Q: A valine in a loop just past a helix sits against a cluster of aromatic side chains from a nanobody. It belongs to the target, the Fe-S cluster assembly protein HesB from Nocardioides.

The target sequence is: MLTLTENASTIVKQLTHVPEAPETAGLRISGAAEEGFAVTAAGQPEAGDSVVEQDGAVVYLDATAAQQLDAMVLDAGVDDTGAVQFGLTAQA

The starting nanobody is: QVQLQESGGGLVQAGGSLRLSCAVSGITSSINYMYWYRQAPGKQRELVAIITSGGFELYADSAKGRFTISRDNTKNTVYLQMDNLKPEDTAVYYCNAYHGGTHYWGQGTQVTVSS

Computed backbone of the complex, before any changes:
């Protein structure tokens, strides 16, 4: 199952957990590594999505992404300009 | 005092386009995150798009491919270009700015898409 670093959980919550928005809001990762994963915002899961909930952050995965990211860690960072970047690394 | 002012809403036929603007005043530095949300009658407010100070864009699935978020950092203004509009896009559209740990909301602009 995909896991999140503490940085990724924080940033996903900052991006998606806005006052007056649904608590089910999160990121959605879809597609396959071969085309590059697509990242979107989602207010709720789509049929067949896997759900990762960690430290209050919510990430939805379509079936292909769930399979391909099963052994991965989502990391995120904010650089000196405030830009957000996501990265994937293998679980140890 | 931070204020957000949306504009550009209106009535449009299906397949048409609108461009929404949100001007932010009361903040002199770069705004961390700027958002568009929408709320249709009887539904929860839903995220449409985000743009960060560094230019990272995130879209809801319903908006991806049809809507484009952009920002003009010199004016502290965020835009939402909406193309190929559908009746399902009818809603009040709200902008939100996240800065300094605080979210600020605008008052909304009505978009109505007729079939």

How should I read the comparisons?

A: Every structure and binding outcome here is computed, not measured. Each variant is compared with the parent, the best design so far. Numbering is sequential along each chain, with no antibody scheme. Your valine is the target's V18.

Q: In the nanobody's CDR3, H103 rests against the target's V18 and P19. Does binding get worse or better with H103Y?

A: Much worse, most likely, so the parent stays. The model finds no reliable bound arrangement. Tyrosine is longer and more hydrophobic than histidine, and may fit poorly against this loop.

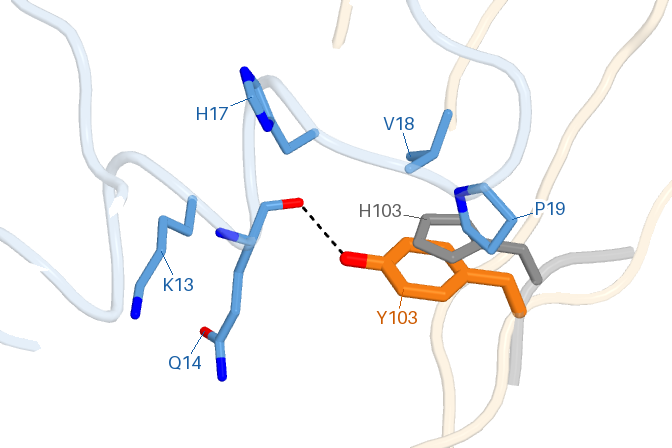
H103Y beside the target's V18 and P19, with the old side chain in gray, the new one in orange and target residues in blue. Here and below, any dashes link polar atoms that lie close in one sampled model; the text counts only contacts that most of the models share.

Q: S29I and Y33N come together in CDR1. S29 has no steady contact, while Y33 hydrogen bonds to the target's Q14 and lies against Q14 and L15. What does the pair do to affinity?

A: It reduces predicted affinity sharply and is dropped. No convincing complex forms. Asparagine may be too short to reach the helix as tyrosine does, but S29I could also be responsible.

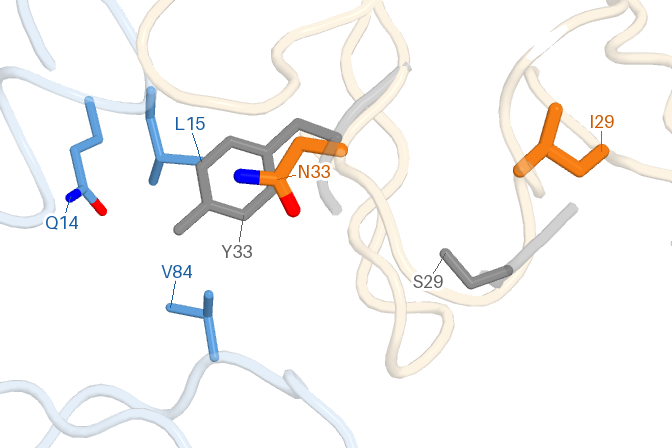
Y33N and S29I laid onto the parent's pose, with the target's Q14, L15 and V84.

Q: In CDR2, I50 contacts the target's L15, and S53 grazes T81 and G82. Do I50Q and S53L together reduce affinity?

A: No, they leave predicted affinity about as it is, and the parent stays. Q50 only brushes L15 and V18, and L53 brushes T81. The binder's Y33 loses its packing on the helix and Y35 its bond to Q14's backbone. Meanwhile Y37 bonds to the target's P19 backbone, R45 leans on E20 and F56 reaches L15, so gains may offset losses.

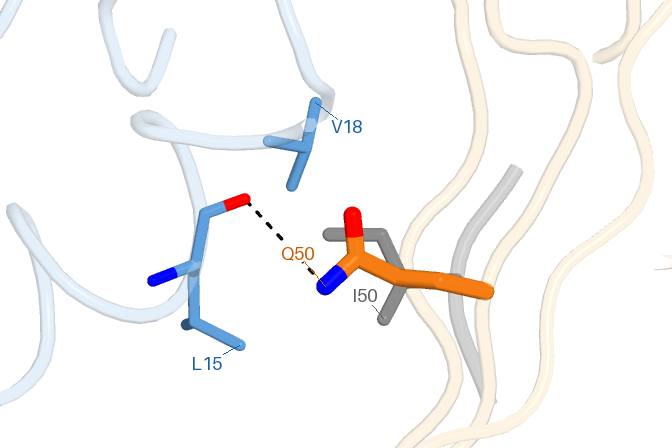
I50Q next to the target's L15 and V18.

Q: Y35 in CDR1 bonds to the backbone of the target's Q14 and L15 and covers L15 and V18. L58 in CDR2 nestles against L27, V39, T40 and A41. Does Y35I with L58D reduce affinity?

A: Yes, predicted affinity falls steeply, and neither is kept. The binder's placement becomes uncertain. Isoleucine has no hydroxyl for those bonds, and aspartate brings charge to a mostly hydrophobic patch. Either could be the cause.

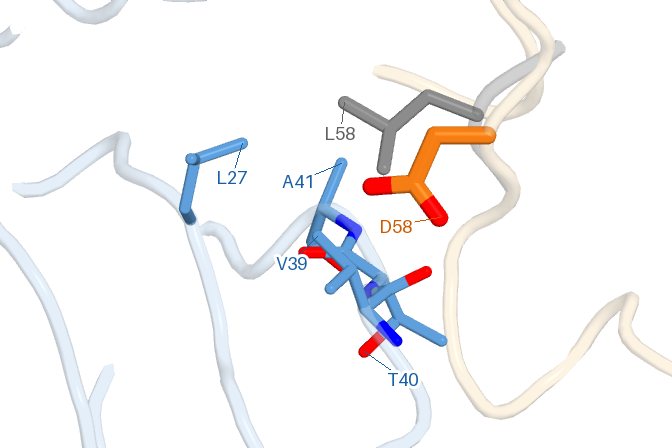
L58D laid onto the parent's pose, facing the target's L27, V39, T40 and A41.

Q: G54 in CDR2 just touches the target's A83. Does the G54V variant hold on as well as the parent?

A: No, it is predicted to hold on far less well and is discarded. It has no dependable pose. Valine may crowd the target's strand, or disfavor a backbone turn that glycine makes easily.

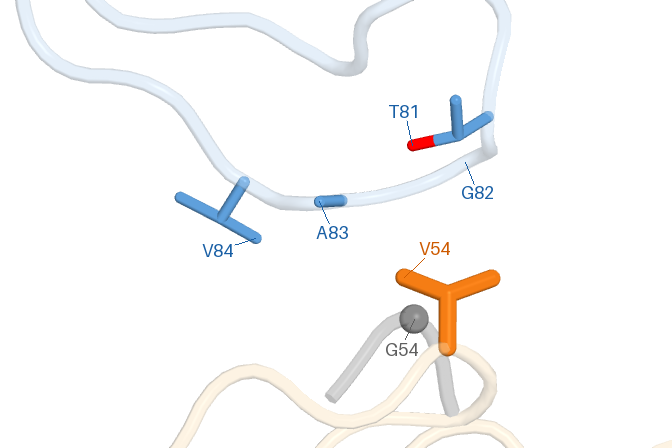
G54V alongside the target's T81, G82, A83 and V84.

Q: In CDR3, N96 grazes the target's V18, and H103 lies on V18 and P19. Is binding lost with N96W plus H103F?

A: Yes, predicted binding declines greatly, so the parent stands. The model cannot settle on a complex. Two larger rings may overfill the space around V18, though their effects cannot be separated.

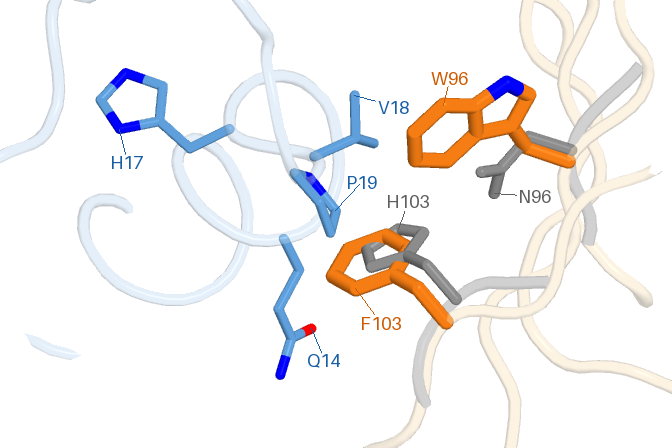
H103F and N96W near the target's H17, V18 and P19.

Q: Y59 in CDR2 makes a backbone-to-backbone hydrogen bond with the target's A41. Is binding worse or better with Y59I?

A: Worse, most likely, and it is not kept. The pose is no longer reliable. A backbone bond needs no particular side chain, so the contacts do not explain this. Isoleucine may shift the binder's own strand.

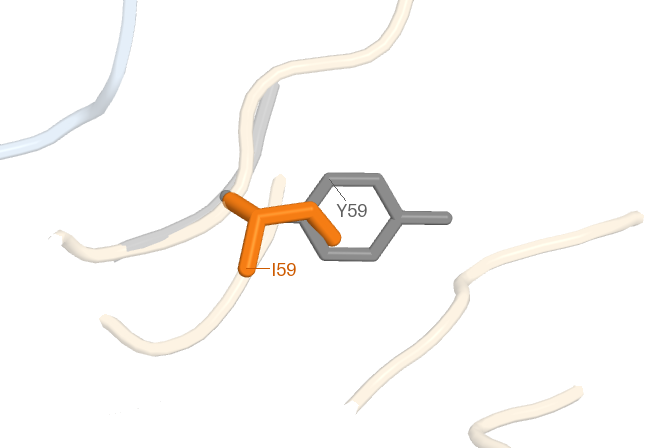
Y59I, with no target residue close enough to be drawn.

Q: Back to Y33, which bonds to the target's Q14 and lies against Q14 and L15. What does Y33R do to affinity?

A: It leaves predicted affinity roughly alone, and the parent is retained. R33 lies along Q14 and bonds to its backbone. The L15 contact goes, as does the binder's T52 contact with V84. A long side chain that donates hydrogen bonds seems able to replace the ring.

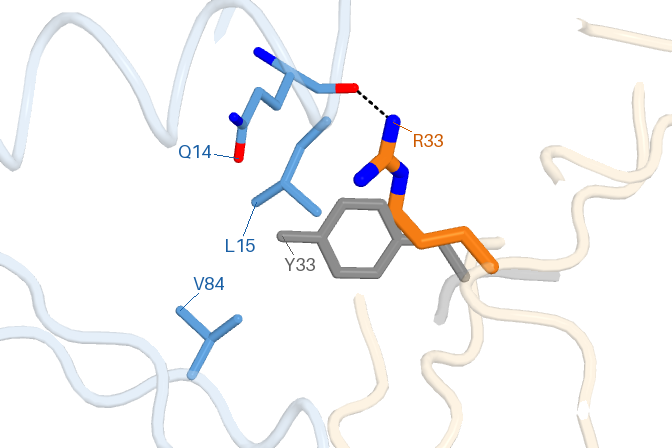
Y33R with the target's Q14, L15 and V84.

Q: Y98 in CDR3 makes only glancing contact with the target's Q14. Does Y98W reduce affinity?

A: No, predicted affinity stays about level, so the parent remains. The larger ring settles against Q14, but covering a polar residue at the edge of the site probably earns little.

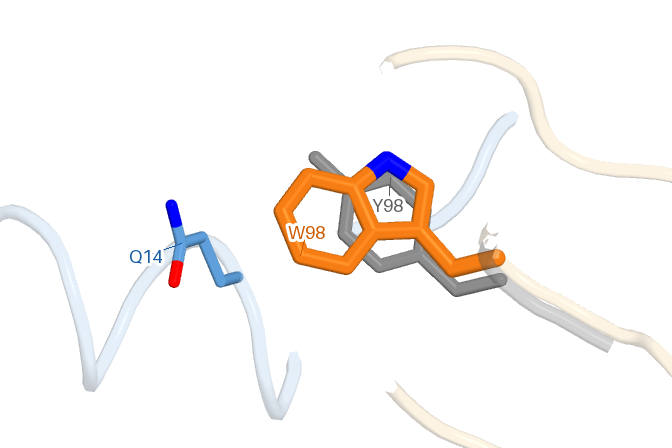
Y98W beside the target's Q14.

Q: H103L changes the histidine resting on the target's V18 and P19. Does it reduce affinity?

A: Yes, computed affinity drops heavily, and it is set aside. No trustworthy pose emerges. Leucine fares like tyrosine, so excess size cannot be the whole reason. Histidine's compact, polar ring may suit this spot in a way the contacts do not reveal.

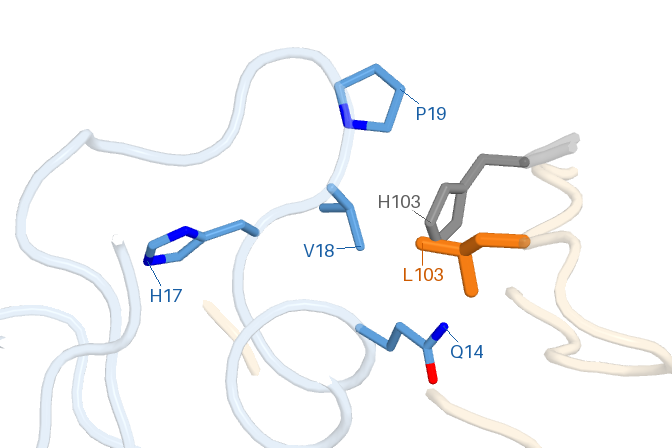
H103L near the target's H17, V18 and P19.

Q: L58 sits on the target's L27, V39, T40 and A41, and N96 brushes V18. With L58I and N96E, does the binder hold on as well as before?

A: No, it is expected to hold on much less well, and both are dropped. Its position on the target is unresolved. Isoleucine branches closer to the backbone and may fit the patch poorly, while glutamate puts charge near hydrophobic V18. The blame cannot be assigned.

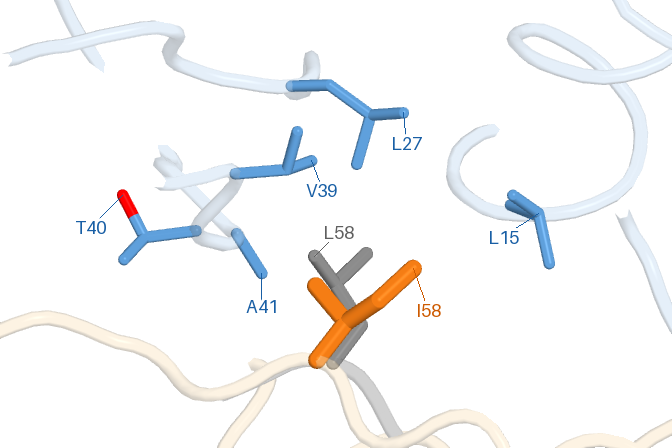
L58I facing the target's L15, L27, V39, T40 and A41.

Q: Y35 bonds to the target's helix backbone and covers L15 and V18, with N96 just reaching V18. Is binding lost with Y35E and N96L?

A: Yes, modelled binding declines severely, and the parent stays. There is no credible bound arrangement. Glutamate would place a negative charge by hydrophobic side chains and backbone carbonyls, a plausible mismatch. Still, neither position is ever changed alone.

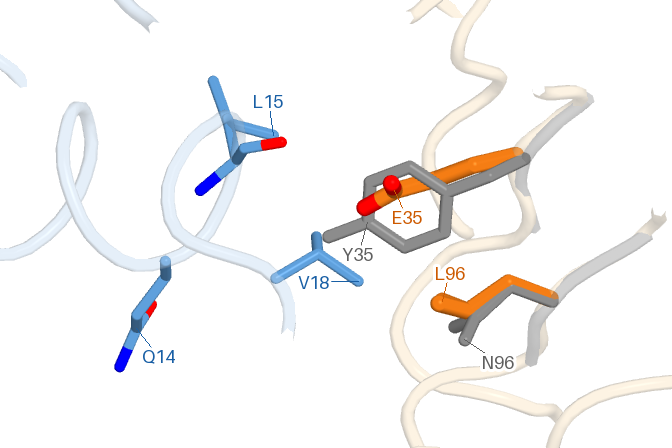
Y35E and N96L laid onto the parent's pose, with the target's Q14, L15 and V18.

Q: In CDR2, T52 contacts the target's V84, and F56 contacts F86. Does binding get worse or better with T52D and F56Y?

A: Much better, most likely, and this variant becomes the parent. D52 rests on A83 and hydrogen bonds to V84's backbone, while Y56 spreads over A83, V84 and F86. A short polar group and an aromatic ring appear to suit a strand offering both free backbone and hydrophobic side chains. Neither mutation can be credited alone.

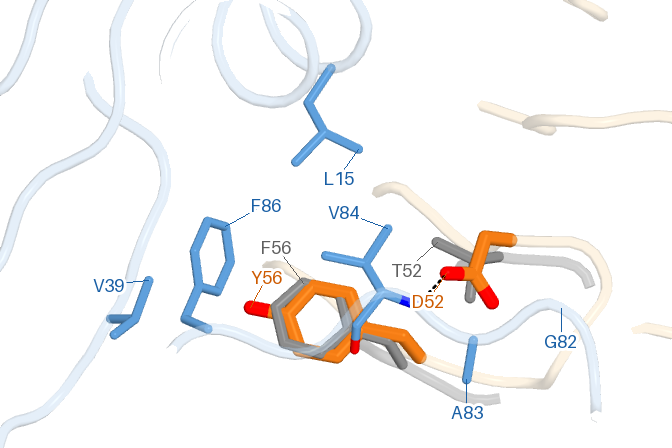
F56Y and T52D along the target's G82, A83, V84 and F86.

Q: D52 now sits on the target's A83 and bonds to V84's backbone. What does D52S do to affinity?

A: It leaves predicted affinity about the same, and D52 is kept. S52 bonds to the backbone of the target's G82 instead, while the binder's S53 loses its own bond there. The negative charge therefore seems dispensable.

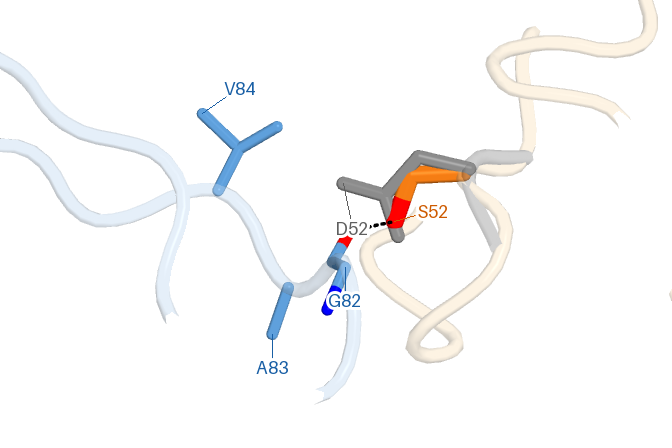
D52S beside the target's G82, A83 and V84.

Q: I50 lies against the target's L15. Does I50V reduce affinity?

A: No, it raises predicted affinity greatly, giving a new parent. V50 still contacts L15, and the binder's L58 now reaches it too. This comes despite losing the binder's R45 salt bridge with E20 and the bonds from S53 and W105 to the G82 and P19 backbones. Removing one carbon may let the surfaces close more snugly around L15.

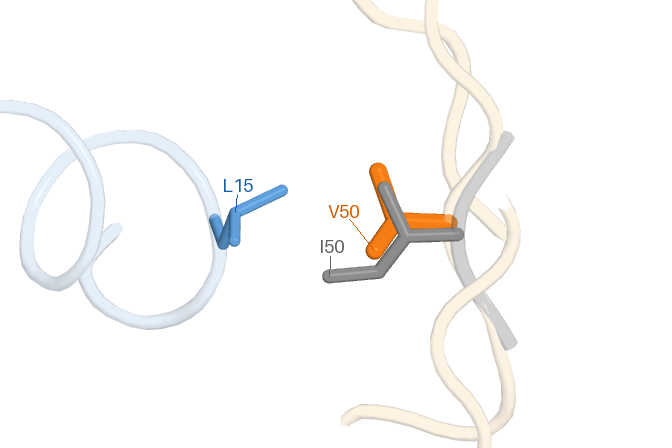
I50V against the target's L15.

Q: L58 now touches the target's L15, L27, V39, T40 and A41. Does L58V reduce affinity?

A: Yes, predicted affinity decreases, so leucine stays. V58 keeps only T40 and A41. The binder's Y56 loses A83, and D61 loses its salt bridge with R28, although the R45 bridge to E20 and the S53 bond to G82 return. Leucine's reach and shape probably matter for filling this patch.

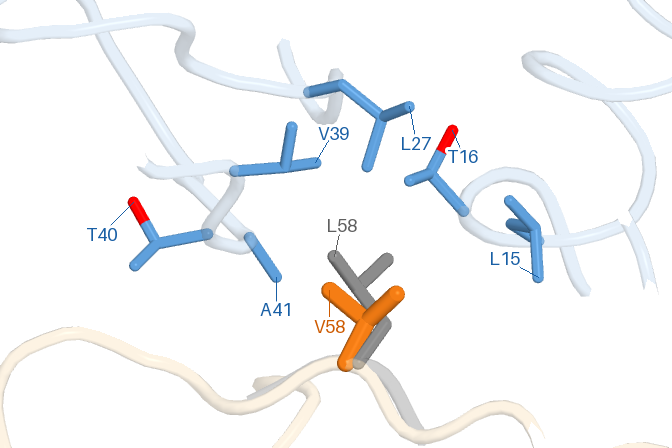
L58V with the target's L15, L27, V39, T40 and A41.

Q: Which design is best overall?

A: The one carrying I50V, T52D and F56Y. It has a confidently modelled interface and is predicted to bind far better than the starting nanobody.

Its sequence is: QVQLQESGGGLVQAGGSLRLSCAVSGITSSINYMYWYRQAPGKQRELVAVIDSGGYELYADSAKGRFTISRDNTKNTVYLQMDNLKPEDTAVYYCNAYHGGTHYWGQGTQVTVSS

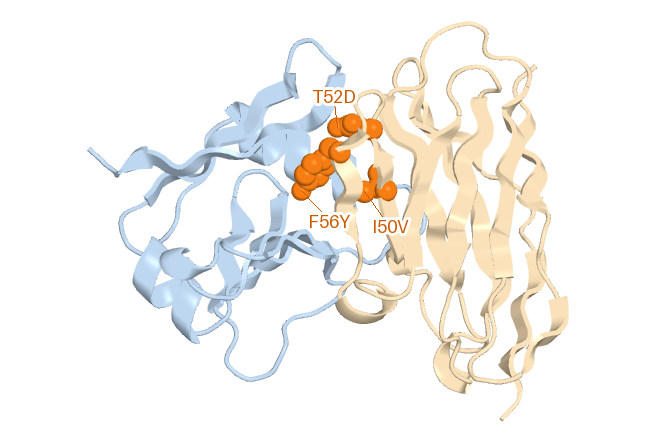
The whole final complex, with the target in pale blue, the binder in pale orange and side chains that differ from the start as orange spheres.

Q: What does this target want from a binder?

A: The predictions favor a close hydrophobic fit around the target's L15, with valine at binder position 50 and leucine at 58, which also covers L27, V39, T40 and A41. The target's Q14 suits a long hydrogen-bond donor at 33, tyrosine or arginine. Y35 bonds to the helix and covers L15 and V18, while H103 covers V18 and P19, supported at V18 by framework Y37 and W105.

Along the target's strand from G82 to F86, they favor aspartate or serine at 52 together with tyrosine at 56, and glycine at 54. The binder's Y59 pairs with A41's backbone and D61 with R28, whereas a salt bridge to E20 appears optional.

The predictions argue against tyrosine or leucine at 103, valine at 54 or 58, and isoleucine at 59. Replacing Y35 or N96, or putting a charge at 58, also looks risky, though that evidence comes only from paired mutations.